Nanobody recognition of a helical surface on ribonuclease 3

A surface that mixes hydrophobic and charged side chains requires a binder to cover the former without stranding the latter away from water. The RNase III domain of Mesoplasma florum ribonuclease 3 poses this problem across its helices and adjoining loops. The structures described here, and every judgement of whether a mutation helps or harms binding, come from computation rather than experiment.

The target sequence is: MHEFFENFGIKINDSKIFSTALTHNSYANETKTKETYQRLEFLGDAVLQMYVSKFLYLNFTNAPEGKLTKTRSDIVRQETLSEIAKMIDLGKIIRLGQGEIKSKGYEKPSILSDVYEAVTAAIYLDQT

The starting nanobody sequence is: QVQLQESGGGLVQAGGSLRLSCAASGSISGFFYLTWYRQAPGKQREWVATMFVRGILLYASSVEGRFTLSRDNAKNTVYLQMNSLKPEDTAVYYCNLGSRGREYWGQGTQVTVSS

The predicted pose of the binder on its target:
Amino acid sequence: MHEFFENFGIKINDSKIFSTALTHNSYANETKTKETYQRLEFLGDAVLQMYVSKFLYLNFTNAPEGKLTKTRSDIVRQETLSEIAKMIDLGKIIRLGQGEIKSKGYEKPSILSDVYEAVTAAIYLDQT
Amino acid sequence: QVQLQESGGGLVQAGGSLRLSCAASGSISGFFYLTWYRQAPGKQREWVATMFVRGILLYASSVEGRFTLSRDNAKNTVYLQMNSLKPEDTAVYYCNLGSRGREYWGQGTQVTVSS
């Protein structure tokens, strides 16, 4: 976990929130862990929308608002977020139950996208 | 660590076409975005076009319909096809690639469109 984020220049201050962001329900059910990534995913969607909006606003000054909105929606969606998550090997650090590991949950787009948003929230909270 | 080299610029008459290339020293398949900017003398750098992950394309309104952004991952090269060129397109064109909080810039290639 720490090594993964340090490779991206992120120094973890609160390792519990990152552990929560990386915990799928299947792992929680098998280990009786109560905290999973769902609430962080909820916050992370909003945080990601804001960061992508800021990036597009600052960098694409000649693009009309409608194209910025469409581009943001194309970026902040399961297909795109799961591809980004694969590019950074996020699936290697997700905590999954044994059944989910057997079905290759670490490669499932829905899980990768959800965890990407949850990690976004964890970074946001840990860095403020 | 990744080096970028633009090419394909030159002098062209209005209405003409050019294809710019941006050759990378390493794989481009892992970049989150691939962008062209341009800068005319005495002006601020202006965004031209971007390709995001999954081939999501965004063009400045001034070039949409005339310019086409593409890439060839096997050749580690990004292309900007510029059609129906106007004198206002005269600038130094730069490619920019971004990944993992890092971005890389080329040295630029001159495009001059004469009336």

Numbering runs sequentially along each chain, without an antibody scheme. Initially, the binder's CDR2 lies against the target's Thr71 to Met87 region, and its framework reaches target Phe60 and Lys67. Each step mutates the reference, the best design so far, and is compared with it.

The first step is Val53Leu in CDR2, and predicted engagement of the target persists essentially unchanged. Valine touches target Glu83, Ile84 and Met87, whereas leucine retains only the hydrophobic pair. The extra carbon appears to offer nothing, and the starting design remains the reference.

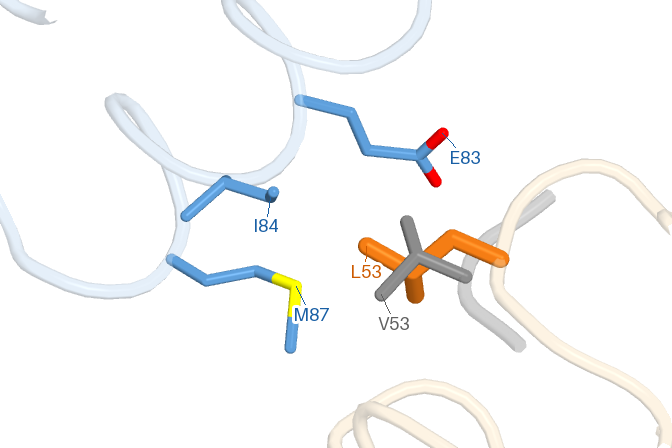
Val53Leu beside target Glu83, Ile84 and Met87, with the old side chain gray, the new one orange and target residues blue. Dashes in these pictures mark polar contacts in a single prediction; some don't hold up in repeat predictions, and the text doesn't count them.

After Phe52Met/Arg54Ser, both in CDR2, predicted binding is far worse than that of the reference. Phe52 originally rests on target Ile75, while Arg54 lies along target Glu79, Thr80 and Glu83 and hydrogen-bonds to Thr80. Serine would relieve a possible repulsion from target Arg77, but lacks arginine's reach, and methionine lacks a rigid ring. The variant cannot be placed reliably, so these explanations are tentative.

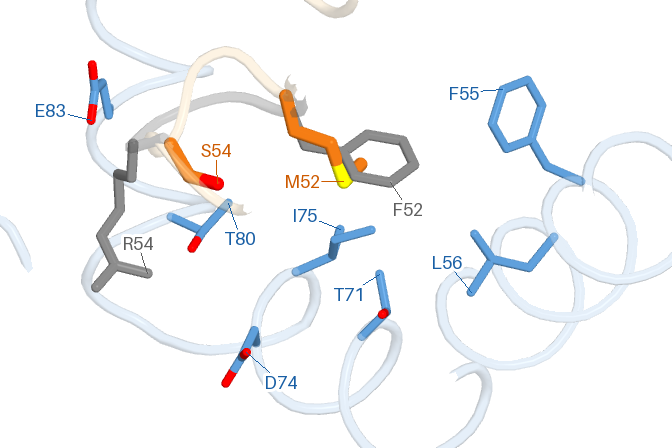
Phe52Met/Arg54Ser laid onto the earlier pose, near target Phe55, Ile75, Thr80 and Glu83.

Once Phe31Glu/Phe52Ile is introduced, the nanobody is expected to bind much more weakly. Phe31 in CDR1, which grazes target Met87, acquires a charge, and the ring against target Ile75 becomes a smaller, branched side chain. Again no dependable arrangement emerges. The shared loss of Phe52 casts suspicion on that position without isolating it.

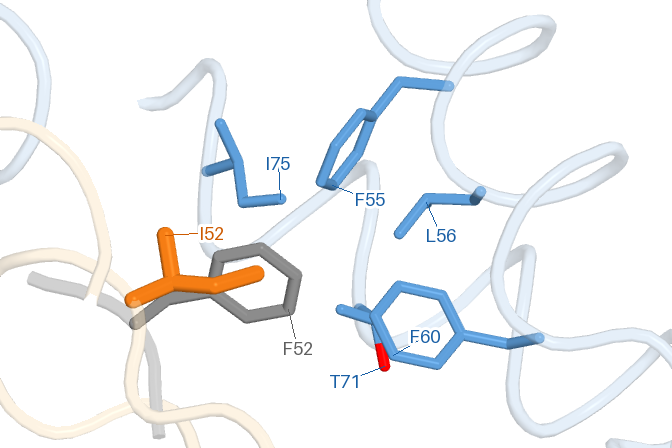
Phe52Ile with target Phe55, Leu56, Phe60, Thr71 and Ile75.

For Phe31Tyr/Glu103Lys, the computed result is improved binding. Tyr31 brushes target Met87 as phenylalanine did, and Lys103 in CDR3 just reaches target Asn59, where glutamate had no stable partner. Elsewhere, framework residues Trp47 and Ser61 engage target Asn62, through packing and a hydrogen bond between backbones, respectively. Better seating of the framework may explain the gain, although neither mutation can be credited alone. Both enter the reference.

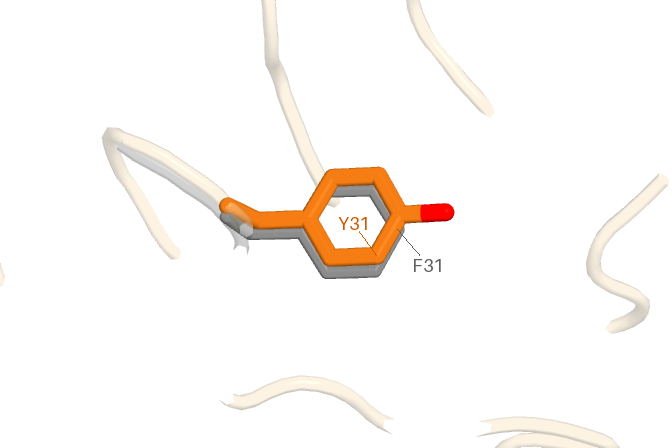
Phe31Tyr, with no target residue near enough to be drawn.

The predicted affinity conferred by Phe52Leu/Val53Ala trails that of the reference by a wide margin. In the reference, Phe52 nestles among target Phe55, Leu56, Phe60, Thr71 and Ile75, and Val53 covers target Thr80, Ile84 and Met87. Shrinking both presumably leaves this largely nonpolar surface underfilled, though the variant's position is too uncertain to show it.

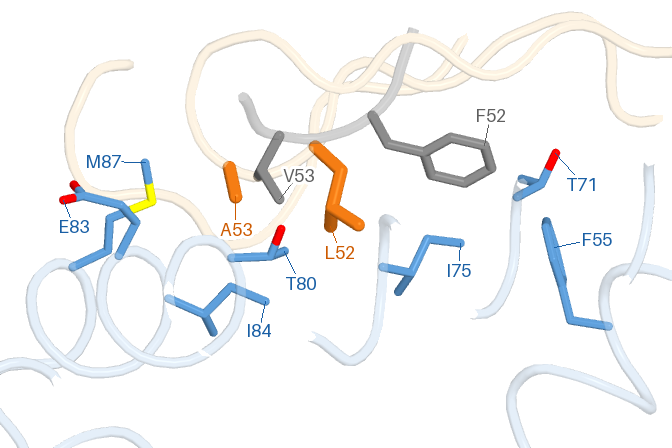
Phe52Leu/Val53Ala near target Phe55, Ile75, Ile84 and Met87.

With Phe32Tyr/Gly98Ile, modelled engagement wanes. Phe32 in CDR1 packs against target Ile84, Met87 and Ile88, whereas tyrosine holds no persistent contact, perhaps because its hydroxyl is costly to bury there. Position 98 in CDR3 stays clear of the target with either residue, but isoleucine could restrict the loop's backbone.

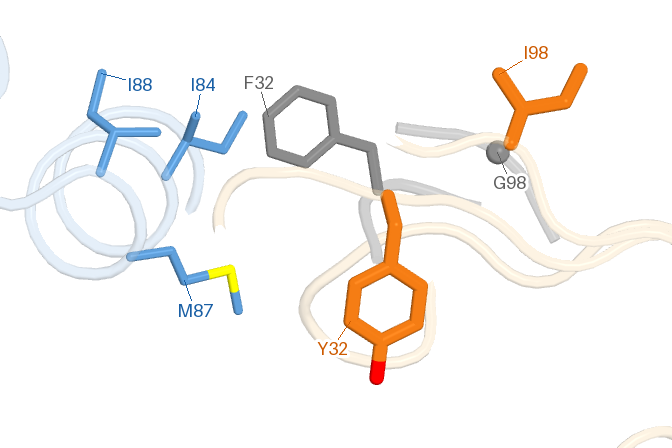
Phe32Tyr/Gly98Ile with target Ile84, Met87 and Ile88.

Binding after Gly30Leu/Gly55Asp is predicted to be better than that of the reference. Leu30 in CDR1 only skims target Met87, as glycine did, and binder position 55 in CDR2 has no lasting contact before or after. The contacts do not explain the gain, although replacing glycines may reduce loop flexibility. Both mutations are carried forward.

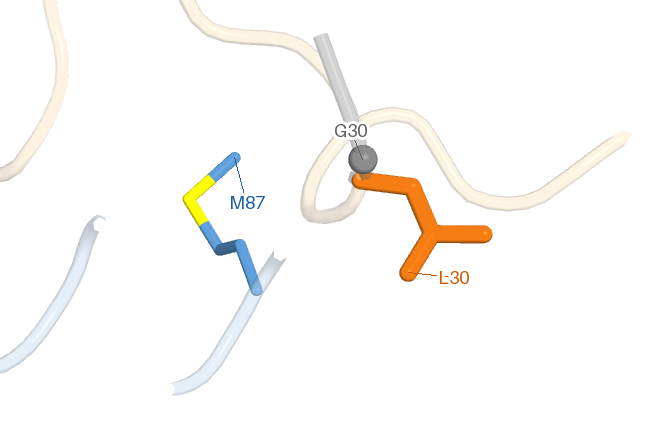
Gly30Leu beside target Met87.

Once Tyr33Ser is introduced in CDR1, the nanobody becomes a tighter binder by prediction. Tyr33 lies against target Phe55, and serine gives up that contact. The neighbouring binder residue, Phe32, now meets Phe55 instead, leaving target Met87 and Ile88 while retaining Ile84. The small side chain apparently makes room for a more favourable aromatic pairing, and this variant becomes the reference.

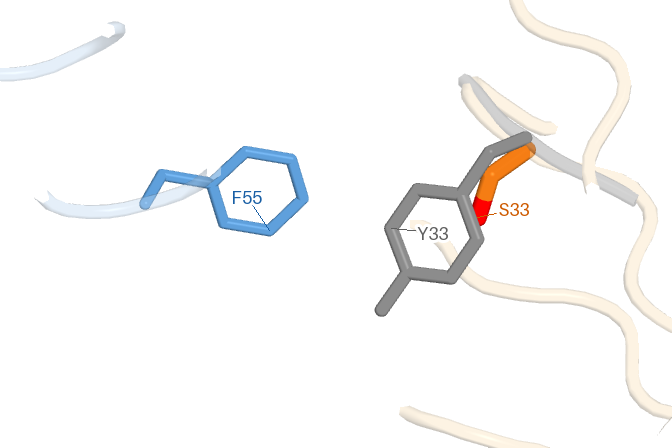
Tyr33Ser beside target Phe55.

Phe32Tyr/Phe52Leu results in much poorer predicted binding. Tyr32 abandons target Phe55 for Met87 and Ile88, keeping Ile84. Leu52 scarcely reaches target Ile75, where phenylalanine also contacted Phe55, Phe60 and Thr71. The whole binder shifts, and its Trp47 trades target Asn62 and Ala63 for Phe55 and Asn59. Together, the original rings seem to hold the nanobody in place.

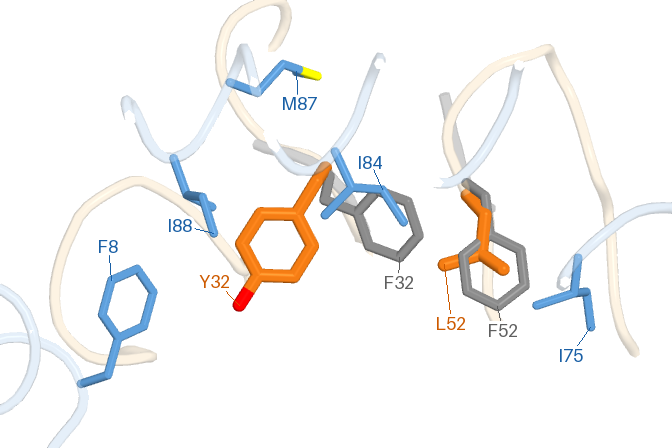
Phe32Tyr/Phe52Leu near target Ile75, Ile84, Met87 and Ile88, with the old binder laid onto the new pose.

The expected affinity of Phe32Tyr/Ser99Val falls far below that of the reference. Tyr32 touches target Met87 in place of Phe55 and Ile84, while position 99 in CDR3 makes no sustained contact as serine or valine. Binder Val53 picks up target Glu83, seemingly little compensation for the lost aromatic packing.

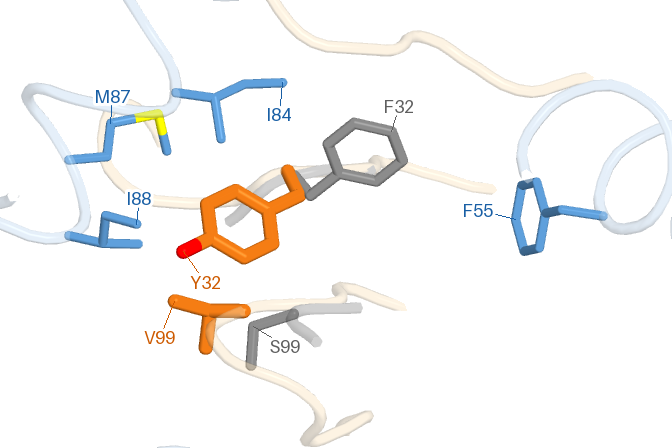
Phe32Tyr/Ser99Val with target Phe55, Ile84, Met87 and Ile88.

Predicted engagement by the Phe52Leu/Gly98Ile variant declines sharply. Leu52 keeps only target Ile75, and Ile98, like glycine, has no regular partner. Binder Leu58 also loses target Ala63 and Lys67, and binder Ser61 loses its backbone bond to target Asn62. Poor filling at position 52 may thus loosen the adjoining interface, although Ile98 could contribute.

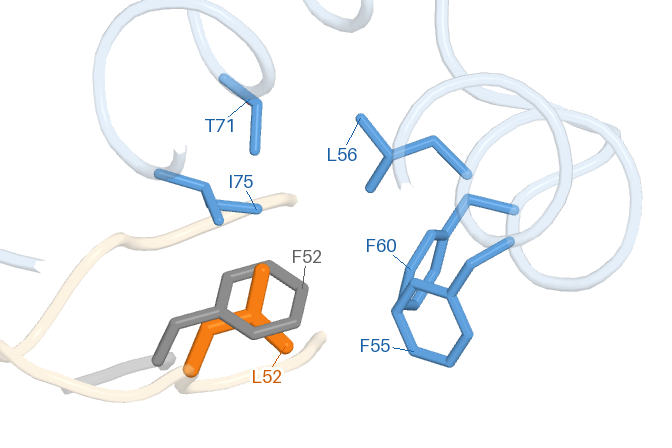
Phe52Leu with target Phe55, Leu56, Phe60, Thr71 and Ile75.

When Phe32Tyr/Gly98Ile is applied to the present reference, modelled binding is far worse. Tyr32 exchanges target Phe55 and Ile84 for Met87 and Ile88, Ile98 remains out of contact, and binder Leu58 loses target Ala63. The penalty exceeds that seen earlier, possibly because there is now a pairing with target Phe55 to lose.

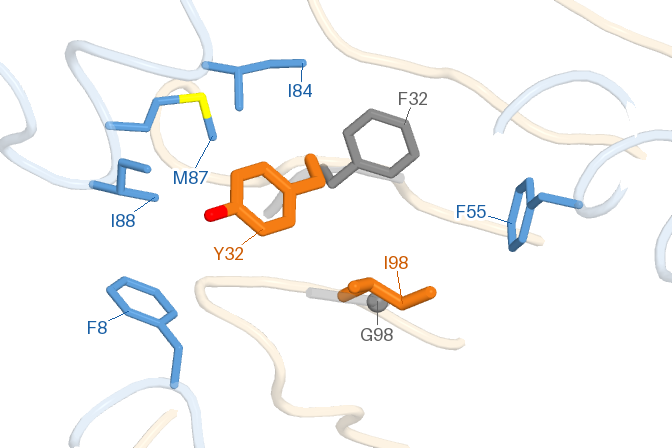
Phe32Tyr/Gly98Ile with target Phe55, Ile84, Met87 and Ile88.

Phe52Leu/Ser99Val makes the nanobody a much weaker binder in the model. Leucine again retains only target Ile75, and Val99 finds no partner. Binder Phe32 moves from target Phe55 to Met87, while binder Val53 and Leu58 lose target Met87 and Ala63, respectively. Neither aromatic position now covers Phe55, which plausibly accounts for the decline.

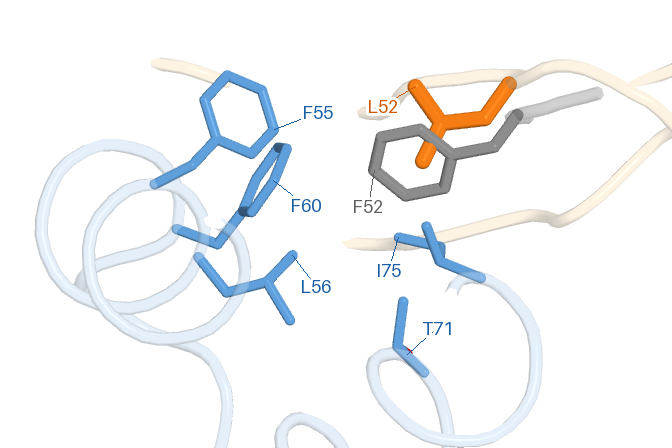
Phe52Leu amid target Phe55, Leu56, Phe60, Thr71 and Ile75.

For Ser99Val alone, the prediction is poorer binding. Neither side chain steadily touches the target, yet binder Phe32 loses target Phe55, suggesting that CDR3 helps position CDR1. The decline is smaller than when Phe32Tyr or Phe52Leu accompanies this mutation, implying that each adds a cost of its own.

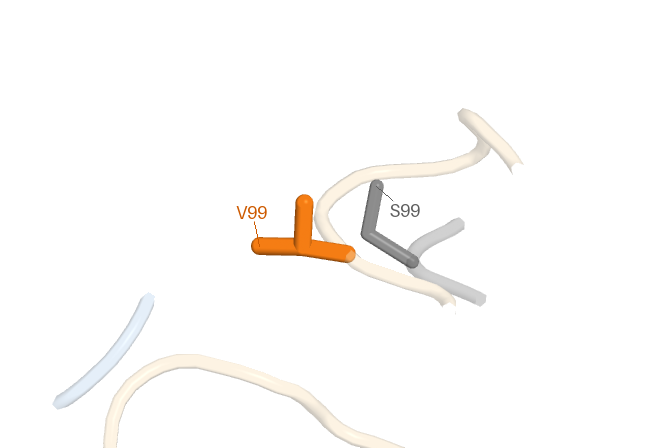
Ser99Val, with no target residue close enough to be drawn.

The affinity computed for Arg54Gly/Lys103Glu lags far behind that of the reference. Glycine forfeits arginine's packing against target Glu79 and Thr80 and its hydrogen bond to Thr80. Position 103, returned to glutamate, has no stable contact in either design. The binder repositions, with its Phe32 leaving target Phe55 for Leu48 and Val52, and its Trp47 losing target Asn62 and Ala63. Loss of the arginine anchor is a likely cause, but the charge reversal may also matter.

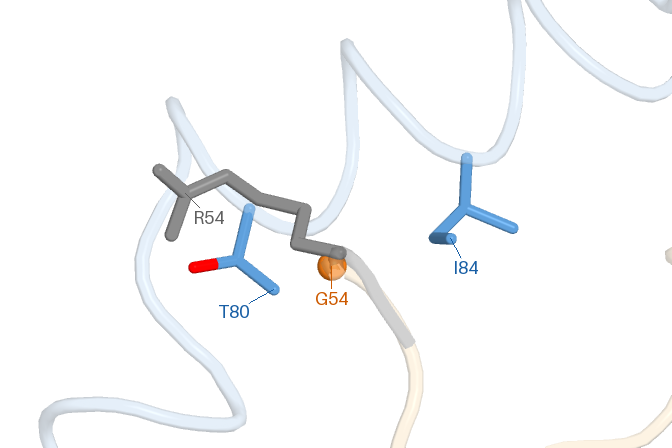
Arg54Gly near target Thr80 and Ile84, with the old binder laid onto the new pose.

The best design overall therefore carries Gly30Leu/Phe31Tyr/Tyr33Ser/Gly55Asp/Glu103Lys. It is predicted to bind far better than the starting nanobody, with moderate confidence in the modelled interface.

Its sequence is: QVQLQESGGGLVQAGGSLRLSCAASGSISLYFSLTWYRQAPGKQREWVATMFVRDILLYASSVEGRFTLSRDNAKNTVYLQMNSLKPEDTAVYYCNLGSRGRKYWGQGTQVTVSS

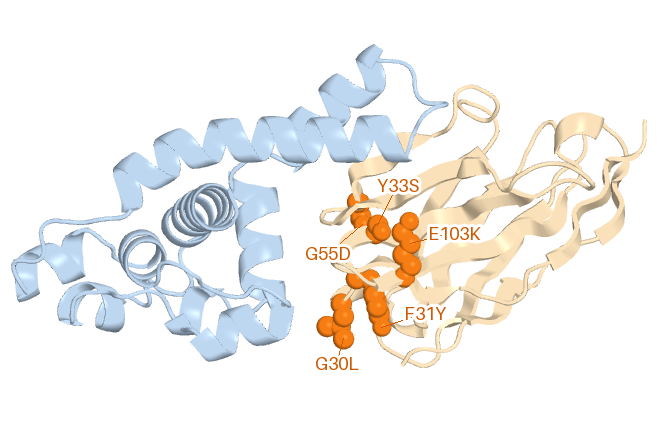
The final complex, with the target pale blue, the binder pale orange and side chains that differ from the start as orange spheres.

For this target, the predictions favour a hydrophobic centre with polar anchors at its edges. Binder position 52 is best served by phenylalanine, spanning target Phe55, Phe60, Thr71 and Ile75. Position 32 also favours phenylalanine, against target Phe55 and Ile84, with a small serine at 33 apparently giving it room. Valine or leucine at binder position 53 covers target Ile84 and Met87, and binder Trp47, Thr50, Ile56 and Leu58 extend the packing. At the margins, the favoured design retains Arg54 bonded to target Thr80, Ser61 bonded to the backbone of target Asn62, and Glu64 in a salt bridge with target Lys67.

The predictions argue against valine at binder position 99 and, on the evidence of paired mutations, against non-aromatic residues at 52, tyrosine at 32, short side chains at 54 and isoleucine at 98. Residues with little or no contact of their own deserve care, since they appear to influence how the aromatic rings meet the target.